The binder covers a mixed surface on a DUF4440 domain-containing protein from Gammaproteobacteria: one face of a helix, the strands beside it, and loops carrying both charged and nonpolar side chains.

Target sequence: MLLETLIALERSLHAEKRKDAGWLDAILHADFHEITRSGTAVSRAETLSALINDPVHQPIAGTDYQLVTVAPSHALLHYRSDNQDGTRSTLRTSYWVMNDASRWQLFFHQGTPAAEC

Starting minibinder, 89 residues: SRIRELMSPRNRRRLDRLLARLESVPGLTPRQERIRERYTRQILAAAMRAGAGRDAESRDRIFDMYLDRLEDFAEDFERMVAREKAAAQ

Backbone model:
């Protein structure tokens, strides 16, 4: 199922797999960009550099995943992430696109601090 | 403090607040003190590596991403200390 596929890909970005530079380069769209929780717009190169160099793996728990299929090859994955005790709740949107080789790539990510948390 | 000197005033203030938050956690065991020191050092060293070779503005954006990670660690650390205190009672 597409939802399960995109959840697995999203989780890999928060797991040890993200330290594989070849895998990261394949999963991030050439035009990837993101907006951080603190409101900083960062480029693909900045995100790659940060992910590759981060030795600290901090798991985040994703819940309430919702898939919105904009077109057969374009999908929004909405979800909530929390730290272990439910603090720093973040509403997240990832925009996934399928490339010509039938592989899903992350085009855009944004996290917004959840209201009332 | 080498990374602090490279930060914008905004990020420097954020770093100082996070370090003070971590230092203010009371009643740490020696093991918990070592965890705080090790992880803080690792996060900041990673930020320095990730920012290496970049212009000042791009480097500061990368530092901002790592300050988010330091904040996550501070919160996890506070929870760990609280949980271990409760288990010891």
């Amino acid at each position: 199922m597409l939802l399960e596929t995109l959840i697995a890909l999203e989780r890999s970005l928060h797991a040890e797999k993200r330290k594989d530079a070849g895998w990261l380069d394949a999963i991030l769209h050439a035009d990837f960009h993101e907006i951080t929780r603190s409101g900083t717009a960062v480029s693909r190169a900045e995100t790659l550099s940060a992910l590759i160099n981060d030795p600290v793996h901090q798991p985040i728990a994703g819940t309430d995943y919702q898939l919105v299929t904009v077109a057969p090859s374009h999908a929004l994955l909405h979800y909530r992430s929390d730290n272990q005790d439910g603090t720093r709740s973040t509403l997240r949107t990832s925009y996934w696109v399928m490339n010509d080789a039938s592989r899903w790539q992350l085009f855009f990510h944004q996290g917004t601090p959840a209201a009332e948390c | 403090s080498r990374i602090r000197e490279l930060m914008s005033p905004r990020n420097r203030r954020r770093l100082d607040r996070l370090l003070a938050r971590l230092e203010s956690v009371p009643g740490l065991t020696p093991r918990q003190e070592r965890i705080r020191e090790r992880y803080t050092r690792q996060i900041l060293a990673a930020a320095m590596r990730a920012g290496a070779g970049r212009d000042a503005e791009s480097r500061d954006r990368i530092f901002d991403m790592y300050l988010d990670r330091l904040e996550d660690f501070a919160e996890d650390f506070e929870r760990m200390v609280a949980r271990e205190k409760a288990a010891a009672q």

The binder meets this surface mainly through its third and fourth helices. Every binding verdict here, like every structure, comes from computation rather than experiment. Each trial mutates the template, meaning the best design so far, and is judged against it. Mutations always refer to the binder.

Problem: Is the Arg54Asp variant a poorer binder than the starting template?

Solution: Yes, it is predicted to be poorer. Arg54, in the loop between those helices, rests against target Ala45. With aspartate, the binder has no reliable modelled placement. Repulsion from nearby target Glu46 is one possible cause.

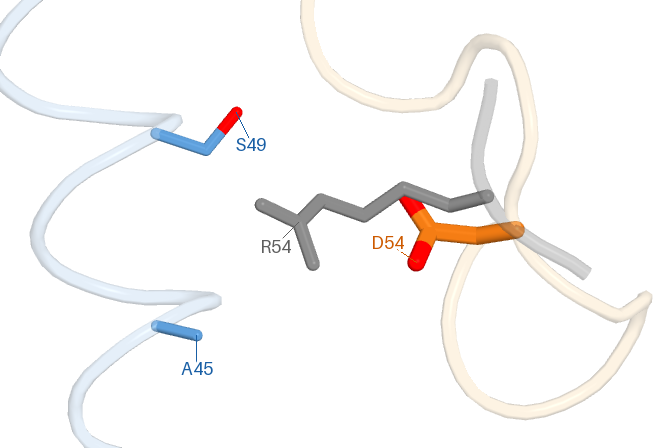
Arg54Asp beside target Ala45 and Ser49, with the old side chain in gray, the new one in orange and target residues in blue. Only one of the repeated predictions is pictured each time, with dashes for its possible hydrogen bonds; the text follows the consensus of the predictions, so the two can differ.

Problem: What binding outcome is expected from Asp76Ser + Arg79Val?

Solution: Likely a large improvement, and this becomes the template. On helix 4, Asp76 only grazes the target, whereas serine hydrogen-bonds to target Asp85. Valine gives up Arg79's salt bridge to that aspartate and its hydrogen bond to target Thr87. Replacing a negative charge near an acidic loop may outweigh those losses, though neither mutation is tested alone.

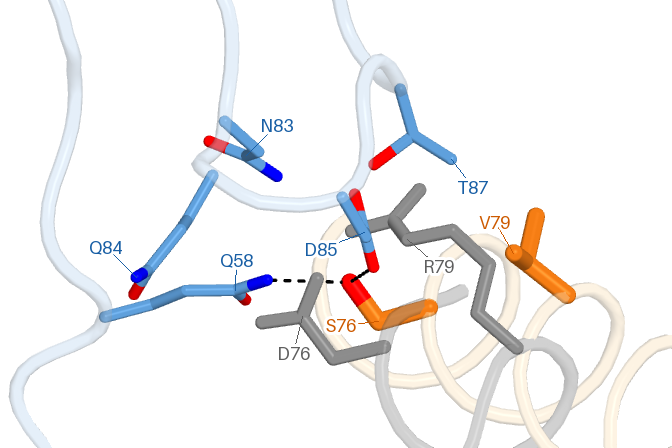
Asp76Ser + Arg79Val with target Gln58, Asn83, Asp85 and Thr87.

Problem: Would Ala46Gly make the binder better?

Solution: Probably, yes, and the predicted gain is carried forward. Ala46 on helix 3 sits against target Pro55, which glycine hardly reaches. However, binder Gln42 now meets that proline, binder Ile43 meets target Val56, and binder Tyr66 hydrogen-bonds to the backbone of target Asn53. Removing a methyl group may let the helix settle closer.

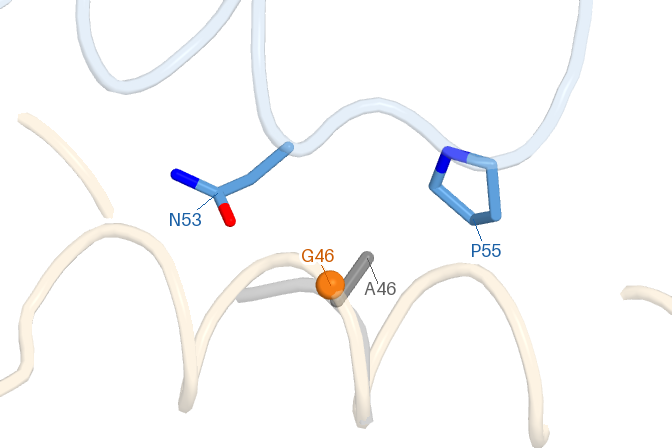
Ala46Gly beside target Asn53 and Pro55.

Problem: Does Asp64Tyr + Ser76Asp give a poorer binder than the template?

Solution: Yes, a much poorer one in the prediction. On helix 4, Asp64 hydrogen-bonds to target Thr36, Ser38 and Thr40, while tyrosine simply leans on Ser38. Aspartate at 76 replaces a hydrogen bond to target Asp85 with a meeting of like charges. Bulk, repulsion or both could be responsible.

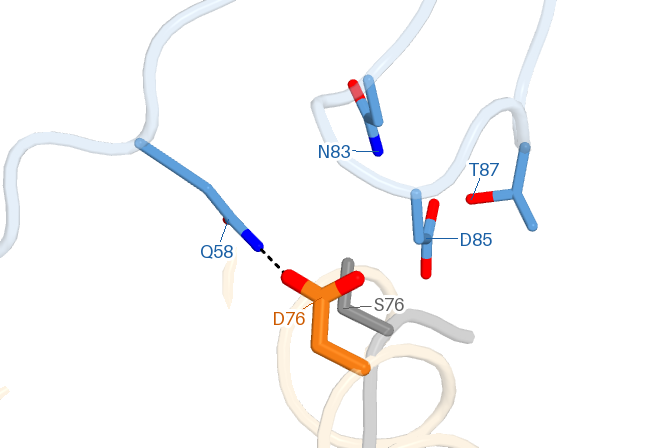
Ser76Asp with target Gln58, Asn83, Asp85 and Thr87.

Problem: How is Arg49Met + Ile62Leu expected to compare with the template?

Solution: Binding is likely to be greatly impaired. Arg49 on helix 3 lies against target Asn53 and hydrogen-bonds to its backbone, while methionine scarcely touches it. Leucine on helix 4 keeps the contact with target Glu46 and adds target Ala50. The lost hydrogen bond is a natural suspect, but leucine's different branching could also matter.

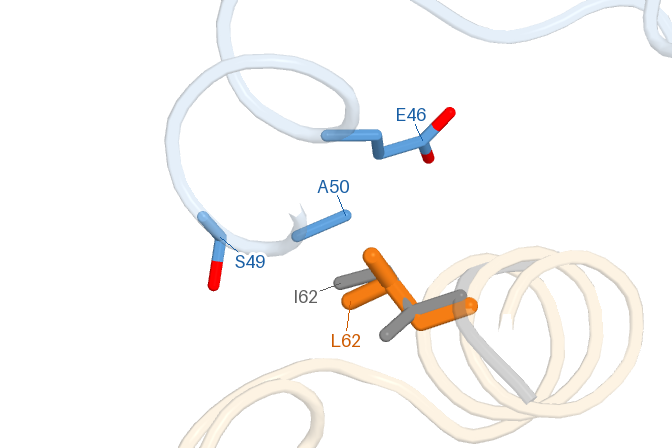
Ile62Leu beside target Glu46, Ser49 and Ala50.

Problem: Would Arg83Pro improve the binder?

Solution: Probably not; predicted binding looks far worse. Arg83, late in helix 4, hydrogen-bonds to the backbone of target Asp85, and proline makes no lasting contact. Binder Glu75 also loses its salt bridge to target Arg88. Proline lacks the backbone hydrogen that a helix relies on, so it may distort this whole stretch.

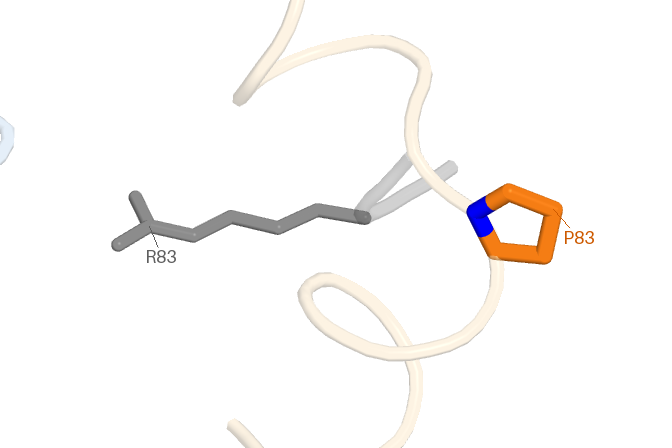
Arg83Pro, with the old binder laid onto the new pose and no target residue near enough to draw.

Problem: Is the Gln42Tyr + Tyr66Trp variant a poorer binder than the template?

Solution: Yes, it is predicted to be far poorer. Gln42 on helix 3 touches target Pro55, and Tyr66 on helix 4 hydrogen-bonds to the backbone of target Ala50, Asn53 and Asp54. The variant finds no dependable docking position. Both replacements are larger, which suggests crowding without showing where.

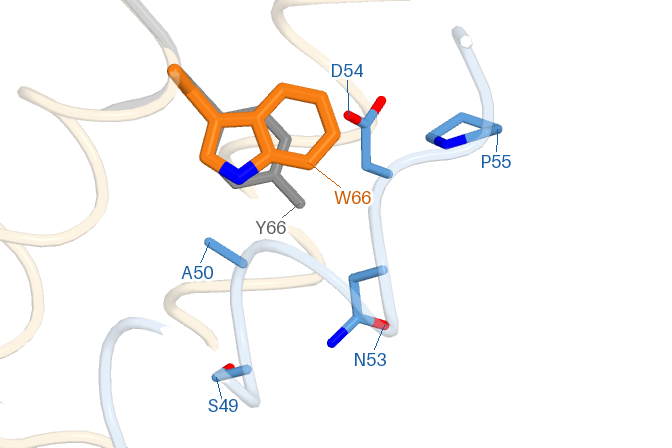
Tyr66Trp with target Ala50, Asn53, Asp54 and Pro55.

Problem: What is the expected effect of Arg49Tyr + Arg69Lys on binding?

Solution: It is likely impaired. Tyrosine loses Arg49's hydrogen bond to the backbone of target Asn53 and only brushes that residue. On helix 4, lysine preserves Arg69's salt bridge to target Asp54. The contacts point toward position 49, although the paired mutations leave that unproven.

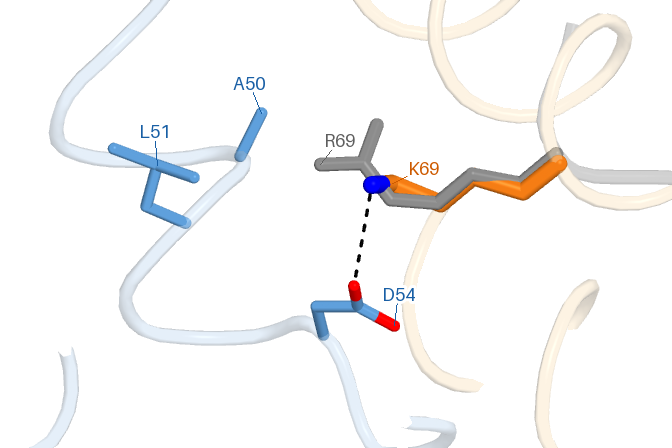
Arg69Lys beside target Ala50, Leu51 and Asp54.

Problem: Would Gly46His + Ser76Lys make a better binder?

Solution: Probably not; it looks much worse in the prediction. Gly46 lies near target Asn53 and Pro55, and Ser76 hydrogen-bonds to target Gln58 and Asp85. The variant cannot be placed with confidence. Either site may lack room for a large side chain, even a lysine whose charge should suit the target's aspartate.

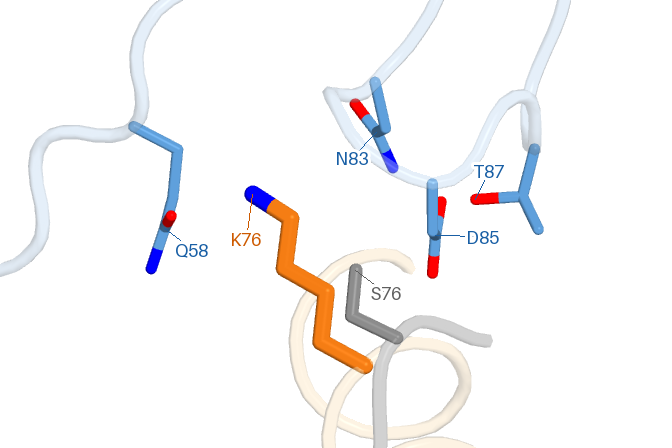
Ser76Lys with target Gln58, Asn83, Asp85 and Thr87.

Problem: Is Arg54Lys a poorer binder than the template?

Solution: No, it is predicted to be about equivalent, and the template stays. By now Arg54 only skims target Ala45 and Ser49, and lysine likewise skims Ser49. Exchanging long, positive side chains seems to matter little when neither is closely engaged.

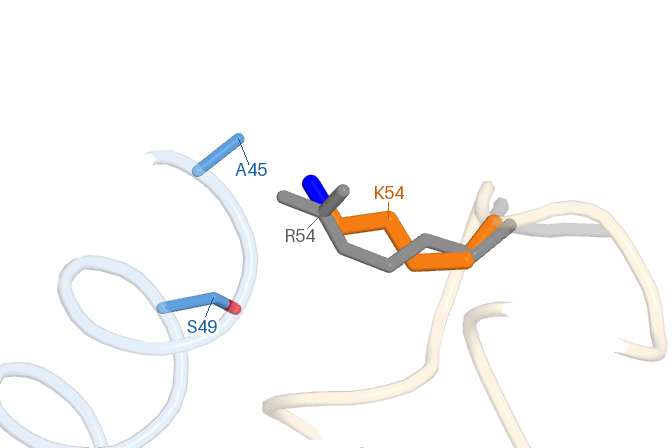
Arg54Lys beside target Ala45 and Ser49.

Problem: What binding outcome is expected from Asp64Ala?

Solution: Likely an improvement, and alanine joins the template. The hydrogen bonds to target Thr36, Ser38 and Thr40 disappear, leaving a simple contact with Thr40. No new contact explains the gain. Stripping water from a carboxylate is costly, and those bonds may not have repaid the cost.

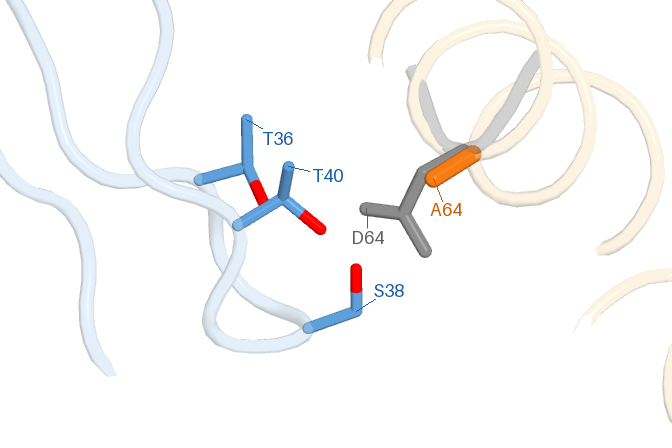
Asp64Ala with target Thr36, Ser38 and Thr40.

Problem: Would Arg69His make the binder better?

Solution: Probably not; modelled binding looks worse. Arg69 forms a salt bridge with target Asp54 and hydrogen-bonds to the backbone of target Val56. Histidine, shorter and mostly neutral, offers just a hydrogen bond to Asp54. Reach and charge appear worth having here, despite the nearby positive charge of target Arg18.

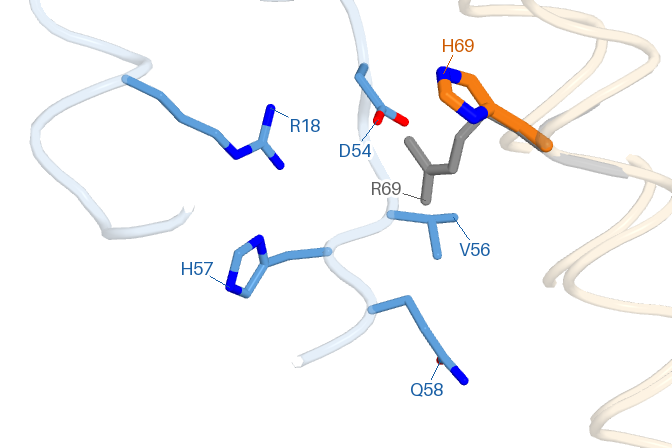
Arg69His with target Arg18, Asp54 and Val56.

Problem: Does Arg49Asn + Val79Arg give a poorer binder than the template?

Solution: Yes, predicted binding falls. Asparagine still touches target Asn53 but misses the backbone hydrogen bond. The restored Arg79 meets target Thr87 without recovering its original salt bridge, and binder Arg83 loses its bond to the backbone of target Asp85. Either mutation could contribute.

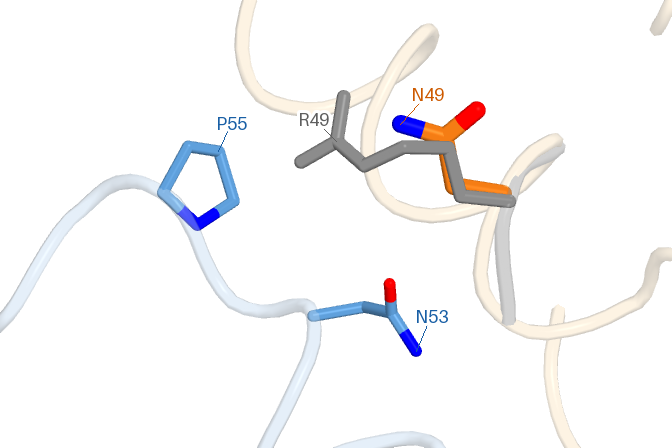
Arg49Asn beside target Asn53 and Pro55.

Problem: How is Arg61Met expected to affect binding?

Solution: It is likely to impair it severely. Arg61 on helix 4 lies against target Thr40 and Glu46, forming a salt bridge with the latter. With methionine, no convincing bound arrangement emerges. A plausible reading is that the target's glutamate needs a polar partner here.

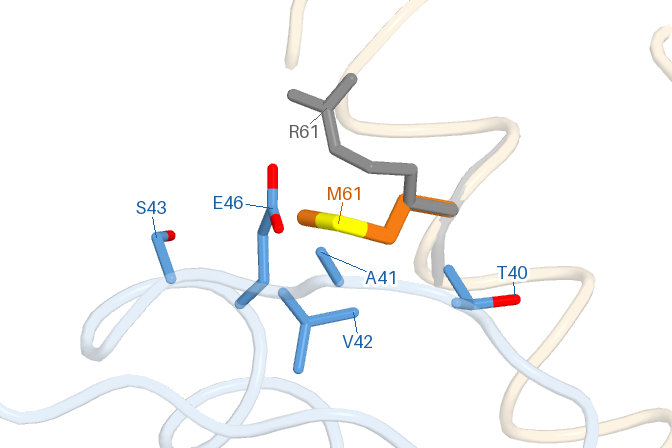
Arg61Met laid onto the earlier design's pose, with target Thr40, Val42 and Glu46.

Problem: Would Arg54Phe + Tyr66Phe improve the binder?

Solution: Probably, yes; the pair is predicted to bind better and becomes the template. Phe54 settles against target Ala45, Glu46 and Ser49, where arginine made only glancing contact. Phe66 gives up tyrosine's hydrogen bonds but nestles against target Ala50, Asn53 and Asp54. Broader packing along the target helix may explain the gain, though the credit cannot be divided.

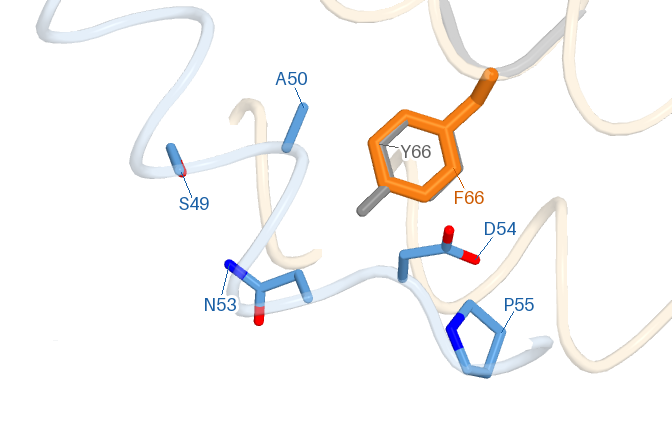
Tyr66Phe with target Ala50, Asn53 and Asp54.

Problem: Is the Arg61Asn variant a poorer binder than the template?

Solution: No, it is modelled as roughly equivalent, and Arg61 stays. Asparagine keeps the contacts with target Thr40 and Glu46, replacing the salt bridge with a hydrogen bond. Polarity may therefore be enough, although methionine was tested on an earlier template.

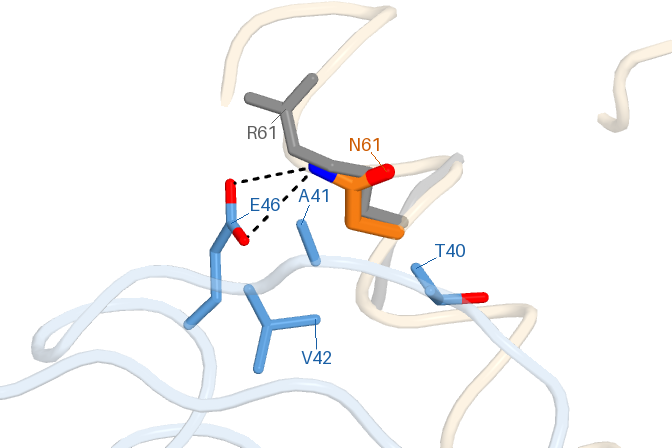
Arg61Asn with target Thr40, Val42 and Glu46.

Problem: What binding outcome is expected from Ser58Tyr?

Solution: Likely a large loss. Ser58, early in helix 4, hydrogen-bonds to target Glu46. Tyrosine touches that glutamate without bonding to it, and binder Phe54 loses its own contact there. The ring probably crowds a spot that suits a small hydroxyl side chain.

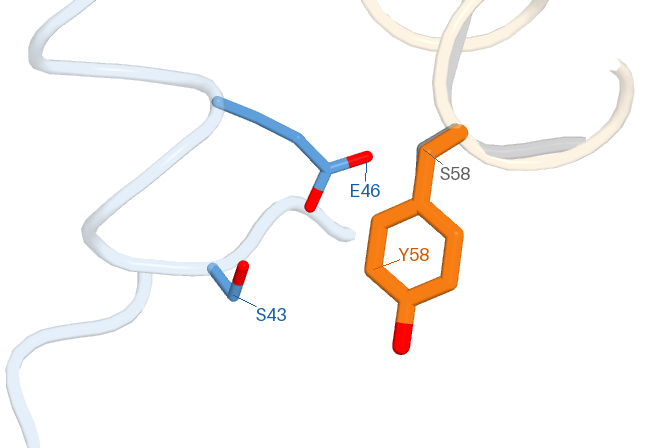
Ser58Tyr beside target Ser43 and Glu46.

The best design of the series carries Ala46Gly + Arg54Phe + Asp64Ala + Tyr66Phe + Asp76Ser + Arg79Val. It is predicted to bind far better than the start, with a confidently modelled interface.

Final sequence: SRIRELMSPRNRRRLDRLLARLESVPGLTPRQERIRERYTRQILAGAMRAGAGFDAESRDRIFAMFLDRLEDFAESFEVMVAREKAAAQ

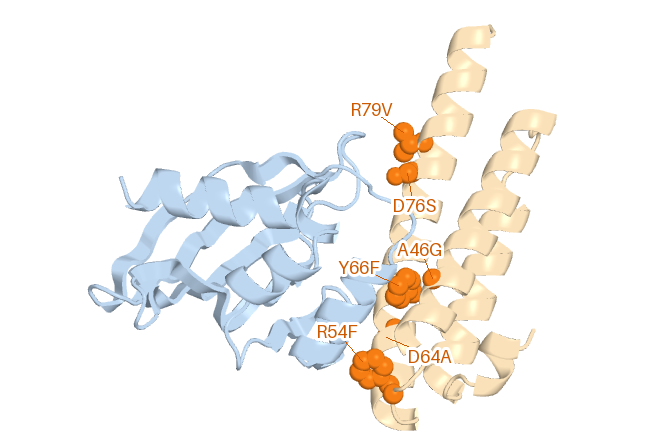
The whole final complex, with the target in pale blue, the binder in pale orange and side chains that differ from the start as orange spheres.

Along the target's helix, the predictions favor close packing supported by polar partners. Phenylalanines at binder positions 54 and 66, tested together, cover the helix alongside binder Ile62 and Met65. Target Glu46 is best served by a small hydrogen-bonding residue at 58 and arginine or asparagine at 61. Arginines at 49 and 69 reach the backbone of target Asn53 and the charge of target Asp54, respectively, though position 49 was only changed in pairs.

Against the strands and loops, the predictions favor small binder residues: glycine at 46 near target Pro55, alanine at 64 against target Thr40, and serine at 76, introduced with valine at 79, near target Asp85. Binder Glu71, Asp72 and Glu75, never mutated here, form salt bridges with target Arg88. The changes to avoid are acidic residues at 54 or 76, a nonpolar side chain at 61, histidine at 69, proline at 83, and extra bulk at 58 and probably at 46.